How does an antibody grip a surface where charged side chains are scattered among prolines, glycines and stretches of bare backbone? It has to find partners for the polar groups while fitting closely against nonpolar patches that offer little to hold. That is the problem posed by our target, a phage head-tail adapter protein from an unclassified Sphingobium.

Here is the target: MSFEPDELDAIHAEFAEPITYTGAGLTAEPITAIPSETDAGAFLGPGKTAKRMTFEIRIVDLPGRPRKGDRIVHETGNWTVIEPDRHRSIDAWILTVEESAP

And here is the starting antibody Fv: VH: QVQLVQSGAEVKKPGASVKVSCKASGYISRSRSMNWVRQAPGQGLEWMGWIIPINGAANYAQKVQGRVTMTADTSTSTAYMDLRSLRSDDTAVYYCARNEYIREGGGYQAKEVWGQGTTVTVSS VL: DIVMTQTPLSLSVTPGQPASISCKSSQSSVDPLIEKARYWYLQKPGQPPQLLIYELSNRVSGVPDRFSGSGSGTDFTLKISRVEAEDVGIYYCMQVIQPPYTFGQGTKVEIK

Predicted complex (target, then binder):
């Protein structure tokens, strides 16, 4: 399903949360993103459970292309982008992330 | 090219409120923050907070927490800073500022845009 | 709050001579990408501040190459290789590592 620009604004106004983004031309920039957490099914090692965490960011809100290694700070923690995917129907990047290494 | 144009100077008495506007001329992302910074006469710069226009999320400096409200009207590309219970030490020039990014060739160039400033004078 | 301490607070420089301004933050970030969220501004008389250096060492387009930034840990520095009359004003360092964002006290640069 494709959305009109006003519909995308309304979705972000309702569901998006503040993050700080570094990468794609931004430096520690407060922007909004829609966080989502699902079970990934991947086992990361003894005593760990993999969770798939993503952040949805509108394409127009990033000056450049997001890349592996970009950083996100959210109230849930510090995150590193591992896979950016472009989703045309919602005009957004879906960024798969992992917890940032210390 | 985006310009930030602020409302005119204000003279207020202690205890009053002031609402400063900051209008963007040109297209801006509604999902990036607008910052407010003030500068008392002869003093340095003091960050007051930011607002993200699309949903009104804001972060305020502790010194002004409880007295400040930042809002935005995305339909008019205008941000507002409302400071209440004014004191003489709130006398300052108030600036709005945000980052903009300009495409050049195959990359982006960061550019920070500041409003011209709004002088608020609080005196008996 | 992260306190930003600038040194010196005032400089009087002969035209064509170098200048150096130091800034020390009271704490650093554990994230090396966020650690670089340190900026330098110039405020000329009667004007709003203008950004000169972002992310420790990157010049904003149009800023002369006589300006350079560097830093590590809690310390970072703005250098002007040869001061010119147009460089007069007050220089501020700033951190955007975490709110509240804070500025140094300012360094007034004057020409002798």

Nothing here is measured in a lab: the structures are predicted, and each effect is judged by calculation from the modelled interface. Numbering runs sequentially along each chain, not by an antibody scheme. Antibody residues are marked heavy or light, and unmarked residues are the target's. Each candidate is made from the best design so far, the parent.

We begin with heavy R32T and light L33R, which together are predicted to weaken binding. In the parent, heavy R32 lies against E29 and I31 and hydrogen bonds to the D61 backbone, while light L33 rests on R71. Threonine may lack the reach, and arginine may be repelled by R71, but the model cannot place this candidate reliably. We keep the parent.

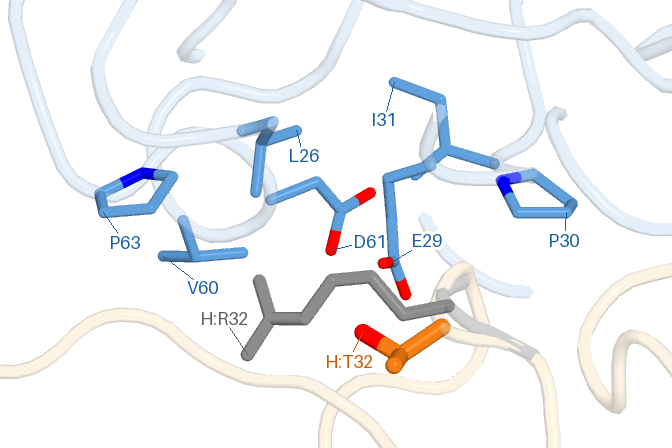
Heavy R32T is overlaid on the parent's pose near E29, I31 and D61, with the old side chain gray, the new one orange and target residues blue. Only one of the repeated predictions is pictured each time, with dashes for its possible hydrogen bonds; the text follows the consensus of the predictions, so the two can differ.

Heavy Y101V, in CDR-H3, gives a large predicted gain. Valine touches the same G25, L26 and P63 as tyrosine, and heavy R32 even loses its backbone hydrogen bond, so the contacts alone don't explain it. Perhaps a compact side chain fits more easily between these two target loops. This becomes the parent.

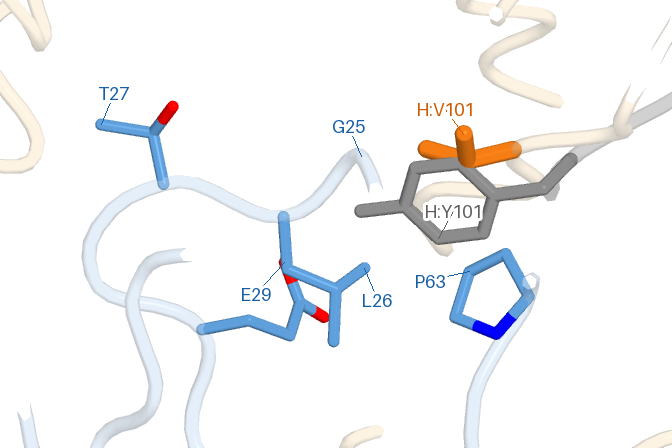
Heavy Y101V is shown with G25, L26 and P63.

Heavy S29R with heavy A57Q is strongly disfavored by the calculation, and we drop both. The serine hydrogen bonds to D61, and the alanine sits against P18. Longer side chains may crowd these spots, though there is no trustworthy pose in which to check.

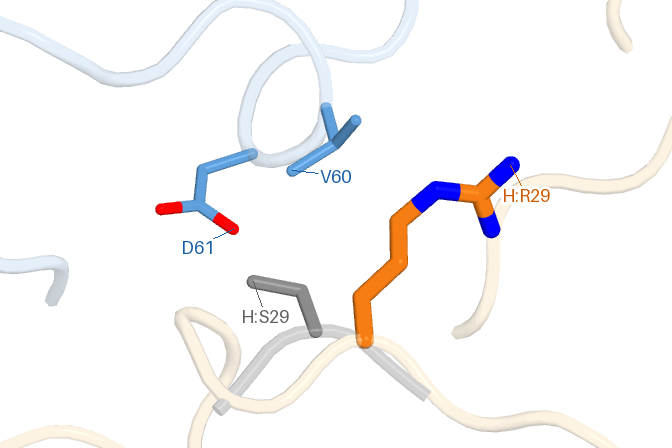
Heavy S29R is overlaid on the parent's pose beside V60 and D61.

Next, heavy N99R, R103E and A110Y are together predicted to strengthen binding. At heavy 99, a hydrogen bond to E29 becomes a salt bridge. Heavy Y110 hydrogen bonds to the G25 backbone, where alanine had no steady contact, and heavy 103 remains peripheral. Elsewhere, heavy S31 gains a bond to R58, and heavy S33 loses its backbone bond to P30. The new polar pairings plausibly help, but we cannot divide the credit. All three carry forward.

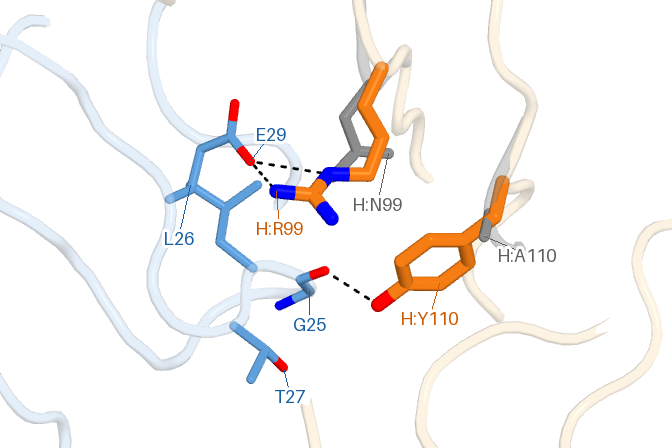
Heavy N99R and A110Y appear with G25 and E29.

Combining heavy E103I and Y108L brings a predicted loss. Heavy 103 only grazes the target either way. Heavy Y108, however, spreads over A24, G25, P63 and G64, whereas leucine keeps just P63, and the bond from heavy Y110 to G25 disappears. A flat ring probably covers these glycine-containing loops better. The parent stands.

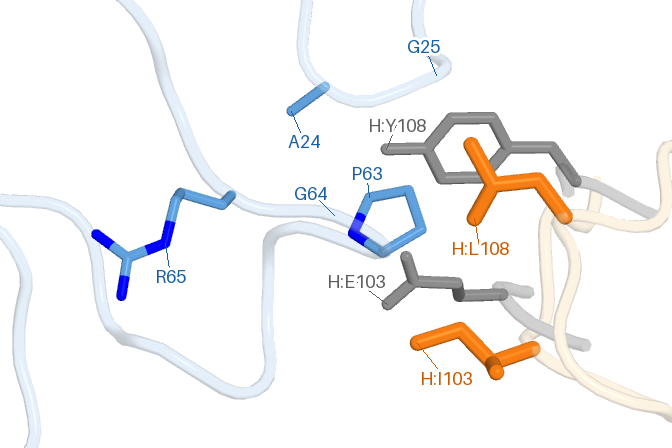
Heavy Y108L and E103I are shown near A24, G25, P63 and G64.

With heavy R32N and V101H, we see a large predicted loss. Asparagine gives up the arginine's packing on E29 and I31, and histidine keeps P63 but loses L26. Hydrogen bonds from heavy S31 to R58 and heavy Y110 to G25 go too. Either mutation could be loosening the fit, and neither is kept.

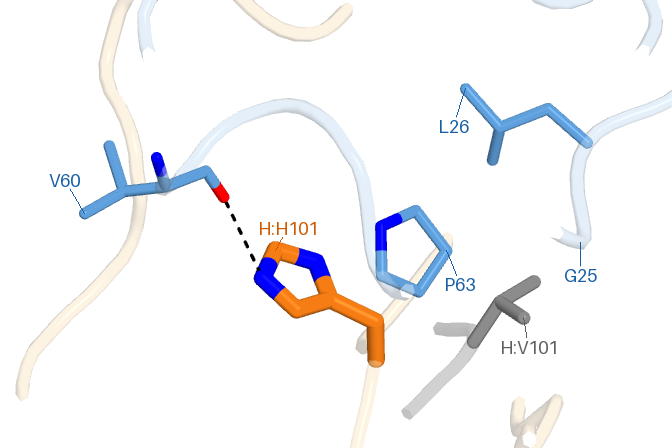
Heavy V101H is drawn with G25, L26 and P63.

Light V96I leaves predicted binding about the same. Valine brushes A28, and isoleucine brushes T27 as well, so the extra carbon seems to find little to do. We stay with valine.

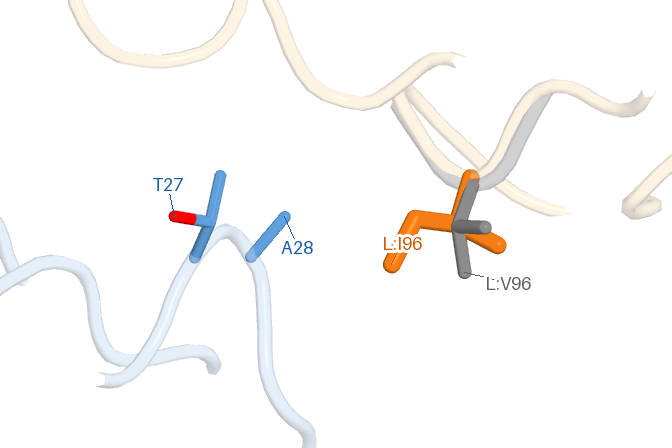
Light V96I appears beside T27 and A28.

The calculation favors heavy S29N with R30T, both in CDR-H1. Asparagine keeps the hydrogen bond to D61 and adds one to the V60 backbone. Threonine surrenders a salt bridge with D9, but heavy S31 and heavy R32 gain bonds to the backbones of T32 and D61, respectively. A better seated loop may outweigh the lost charge pair. This is our new parent.

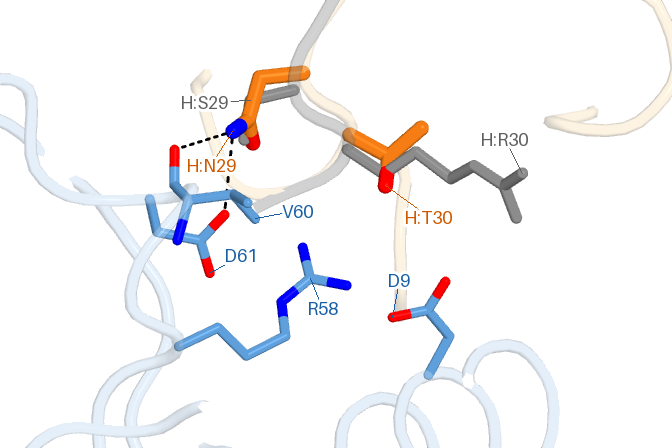
Heavy S29N and R30T are shown with D9, R58, V60 and D61.

Heavy N29L plus light L56I makes little predicted difference. Leucine loses both of the asparagine's hydrogen bonds, and heavy S31 loses its own, while light 56 has no steady contact before or after. New packing of heavy I54 on R58 and heavy V101 on G25 may compensate. Those bonds therefore look dispensable, although we retain the parent.

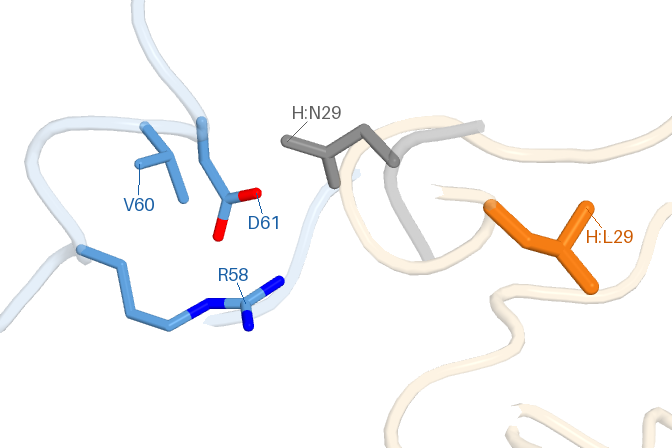
Heavy N29L is drawn near R58, V60 and D61.

Heavy S33Q alone is predicted to weaken binding. Glutamine preserves the contact with P30 and adds a hydrogen bond to E29, so the contacts don't account for the loss. Fitting and desolvating a larger amide may cost more than that bond returns. Serine stays.

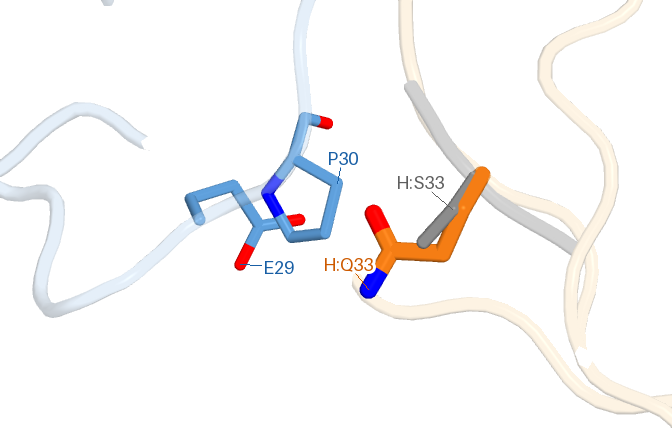
Heavy S33Q appears with E29 and P30.

Now take heavy I54V, heavy V101T and light A37V, which come out about level in the calculation. Heavy 54 still covers H12, A13 and T32, heavy 101 trades L26 for G25, and light 37 settles against T27. Around them, CDR-H1 gains some contacts and loses others. These modest changes in size seem tolerated as a set, but none is adopted.

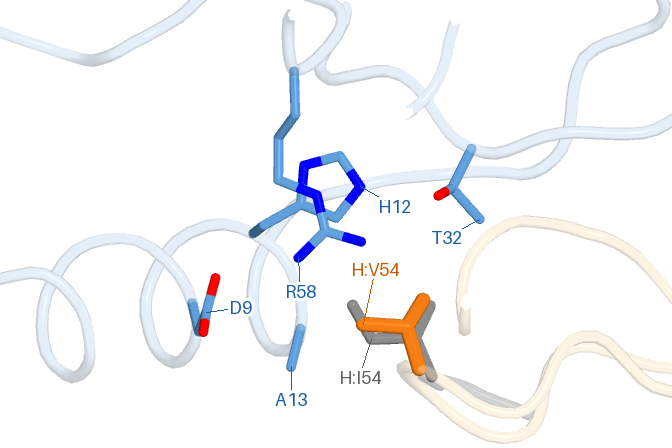
Heavy I54V is shown against H12, A13 and T32.

Heavy S31G with Y110H yields a predicted gain. Glycine gives up the serine's hydrogen bonds to T32 and D61, while histidine preserves the bond to the G25 backbone. Heavy T30 now bonds to R58, heavy I54 shifts from T32 to R58, and heavy V101 picks up G25. Smaller residues may let their neighbors settle, though neither mutation is tested alone. Both enter the parent.

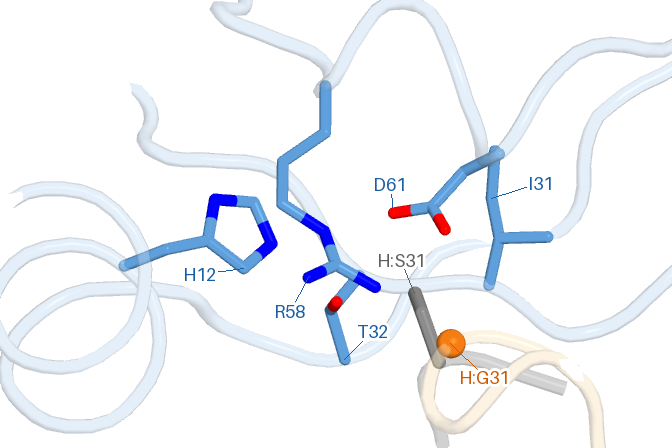
Heavy S31G is drawn with T32, R58 and D61.

Predicted binding hardly moves with heavy E103P and light K36R. Proline turns a glancing contact with P63 into packing, while arginine loses the lysine's contact with T27. The effects may cancel, or both may be small. The parent is unchanged.

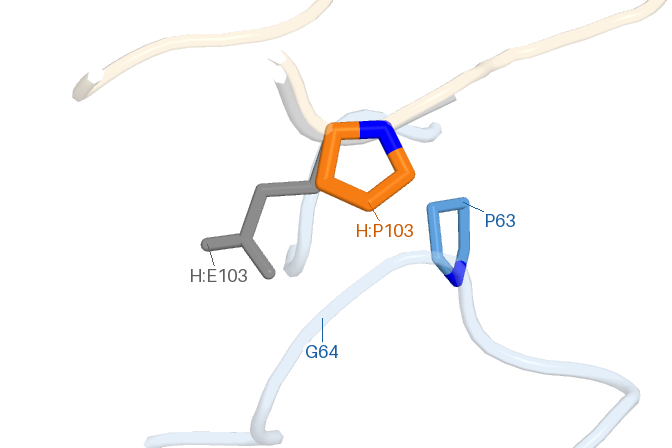
Heavy E103P appears beside P63 and G64.

Heavy Y108H with light V96T is also roughly neutral in the calculation. Histidine still spans G25 and P63 and hydrogen bonds to the A24 backbone, consistent with a ring suiting this spot. Light 96 remains marginal. Notice that heavy R99 loses its salt bridge with no evident net cost. We carry neither forward.

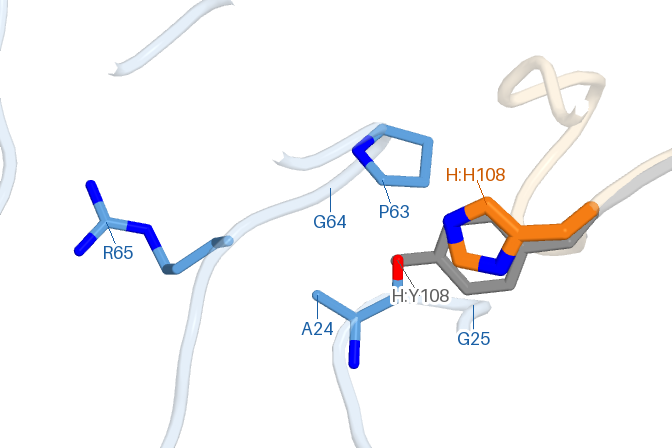
Heavy Y108H is shown with A24, G25, P63 and G64.

Heavy S33Y, heavy N55M and light D31I are together disfavored by the calculation. Tyrosine adds packing on E29, but methionine loses the asparagine's bond to the A16 backbone. Isoleucine forfeits the salt bridge with R71 and touches P102 instead, and light L33 leaves R71 too. Lost polar pairings, or bulk at heavy 33, could be responsible. The parent holds.

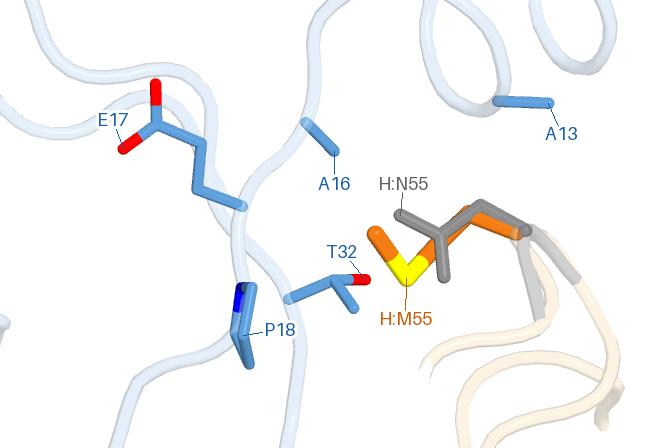
Heavy N55M is drawn near A13, A16 and T32.

Our best design thus carries heavy S29N, R30T, S31G, N99R, Y101V, R103E and A110H, with the light chain unchanged. Its interface is confidently modelled, and its predicted gain over the start is large.

Here is its sequence: VH: QVQLVQSGAEVKKPGASVKVSCKASGYINTGRSMNWVRQAPGQGLEWMGWIIPINGAANYAQKVQGRVTMTADTSTSTAYMDLRSLRSDDTAVYYCARREVIEEGGGYQHKEVWGQGTTVTVSS VL: DIVMTQTPLSLSVTPGQPASISCKSSQSSVDPLIEKARYWYLQKPGQPPQLLIYELSNRVSGVPDRFSGSGSGTDFTLKISRVEAEDVGIYYCMQVIQPPYTFGQGTKVEIK

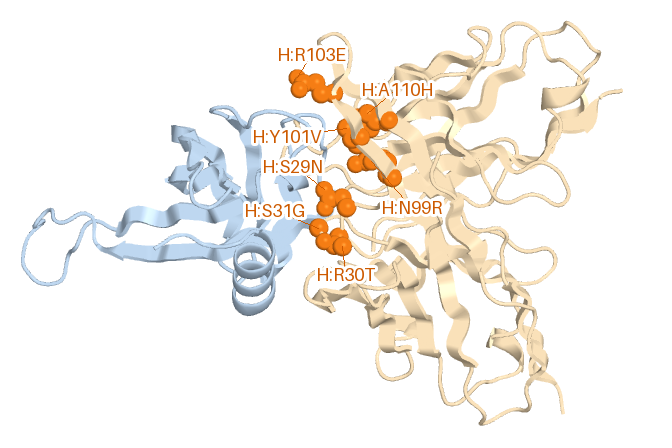
The final complex shows the target in pale blue and the antibody in pale orange, with side chains that differ from the start as orange spheres.

So what does this target want? The predictions most clearly favor a compact residue such as valine at heavy 101, against G25, L26 and P63. With less certainty, since the mutations come in groups, they favor a ring at heavy 108, a hydrogen bonding ring at heavy 110 for the G25 backbone, and arginine at heavy 99 facing E29. In CDR-H1, they favor small residues at heavy 29 through 31, near R58 and D61, followed by arginine at heavy 32 and serine at heavy 33. Heavy W50, heavy I52 and heavy I54 supply nonpolar packing, heavy N55 meets the A16 backbone, and light D31 and light L33 hold R71.

The predictions argue against bulk at heavy 33 or heavy 101, and against combinations that shorten heavy R32, lengthen heavy 29 and heavy 57 together, or disturb the partners of R71. On this surface, they seem to reward a side chain that fits more reliably than one that simply adds a hydrogen bond.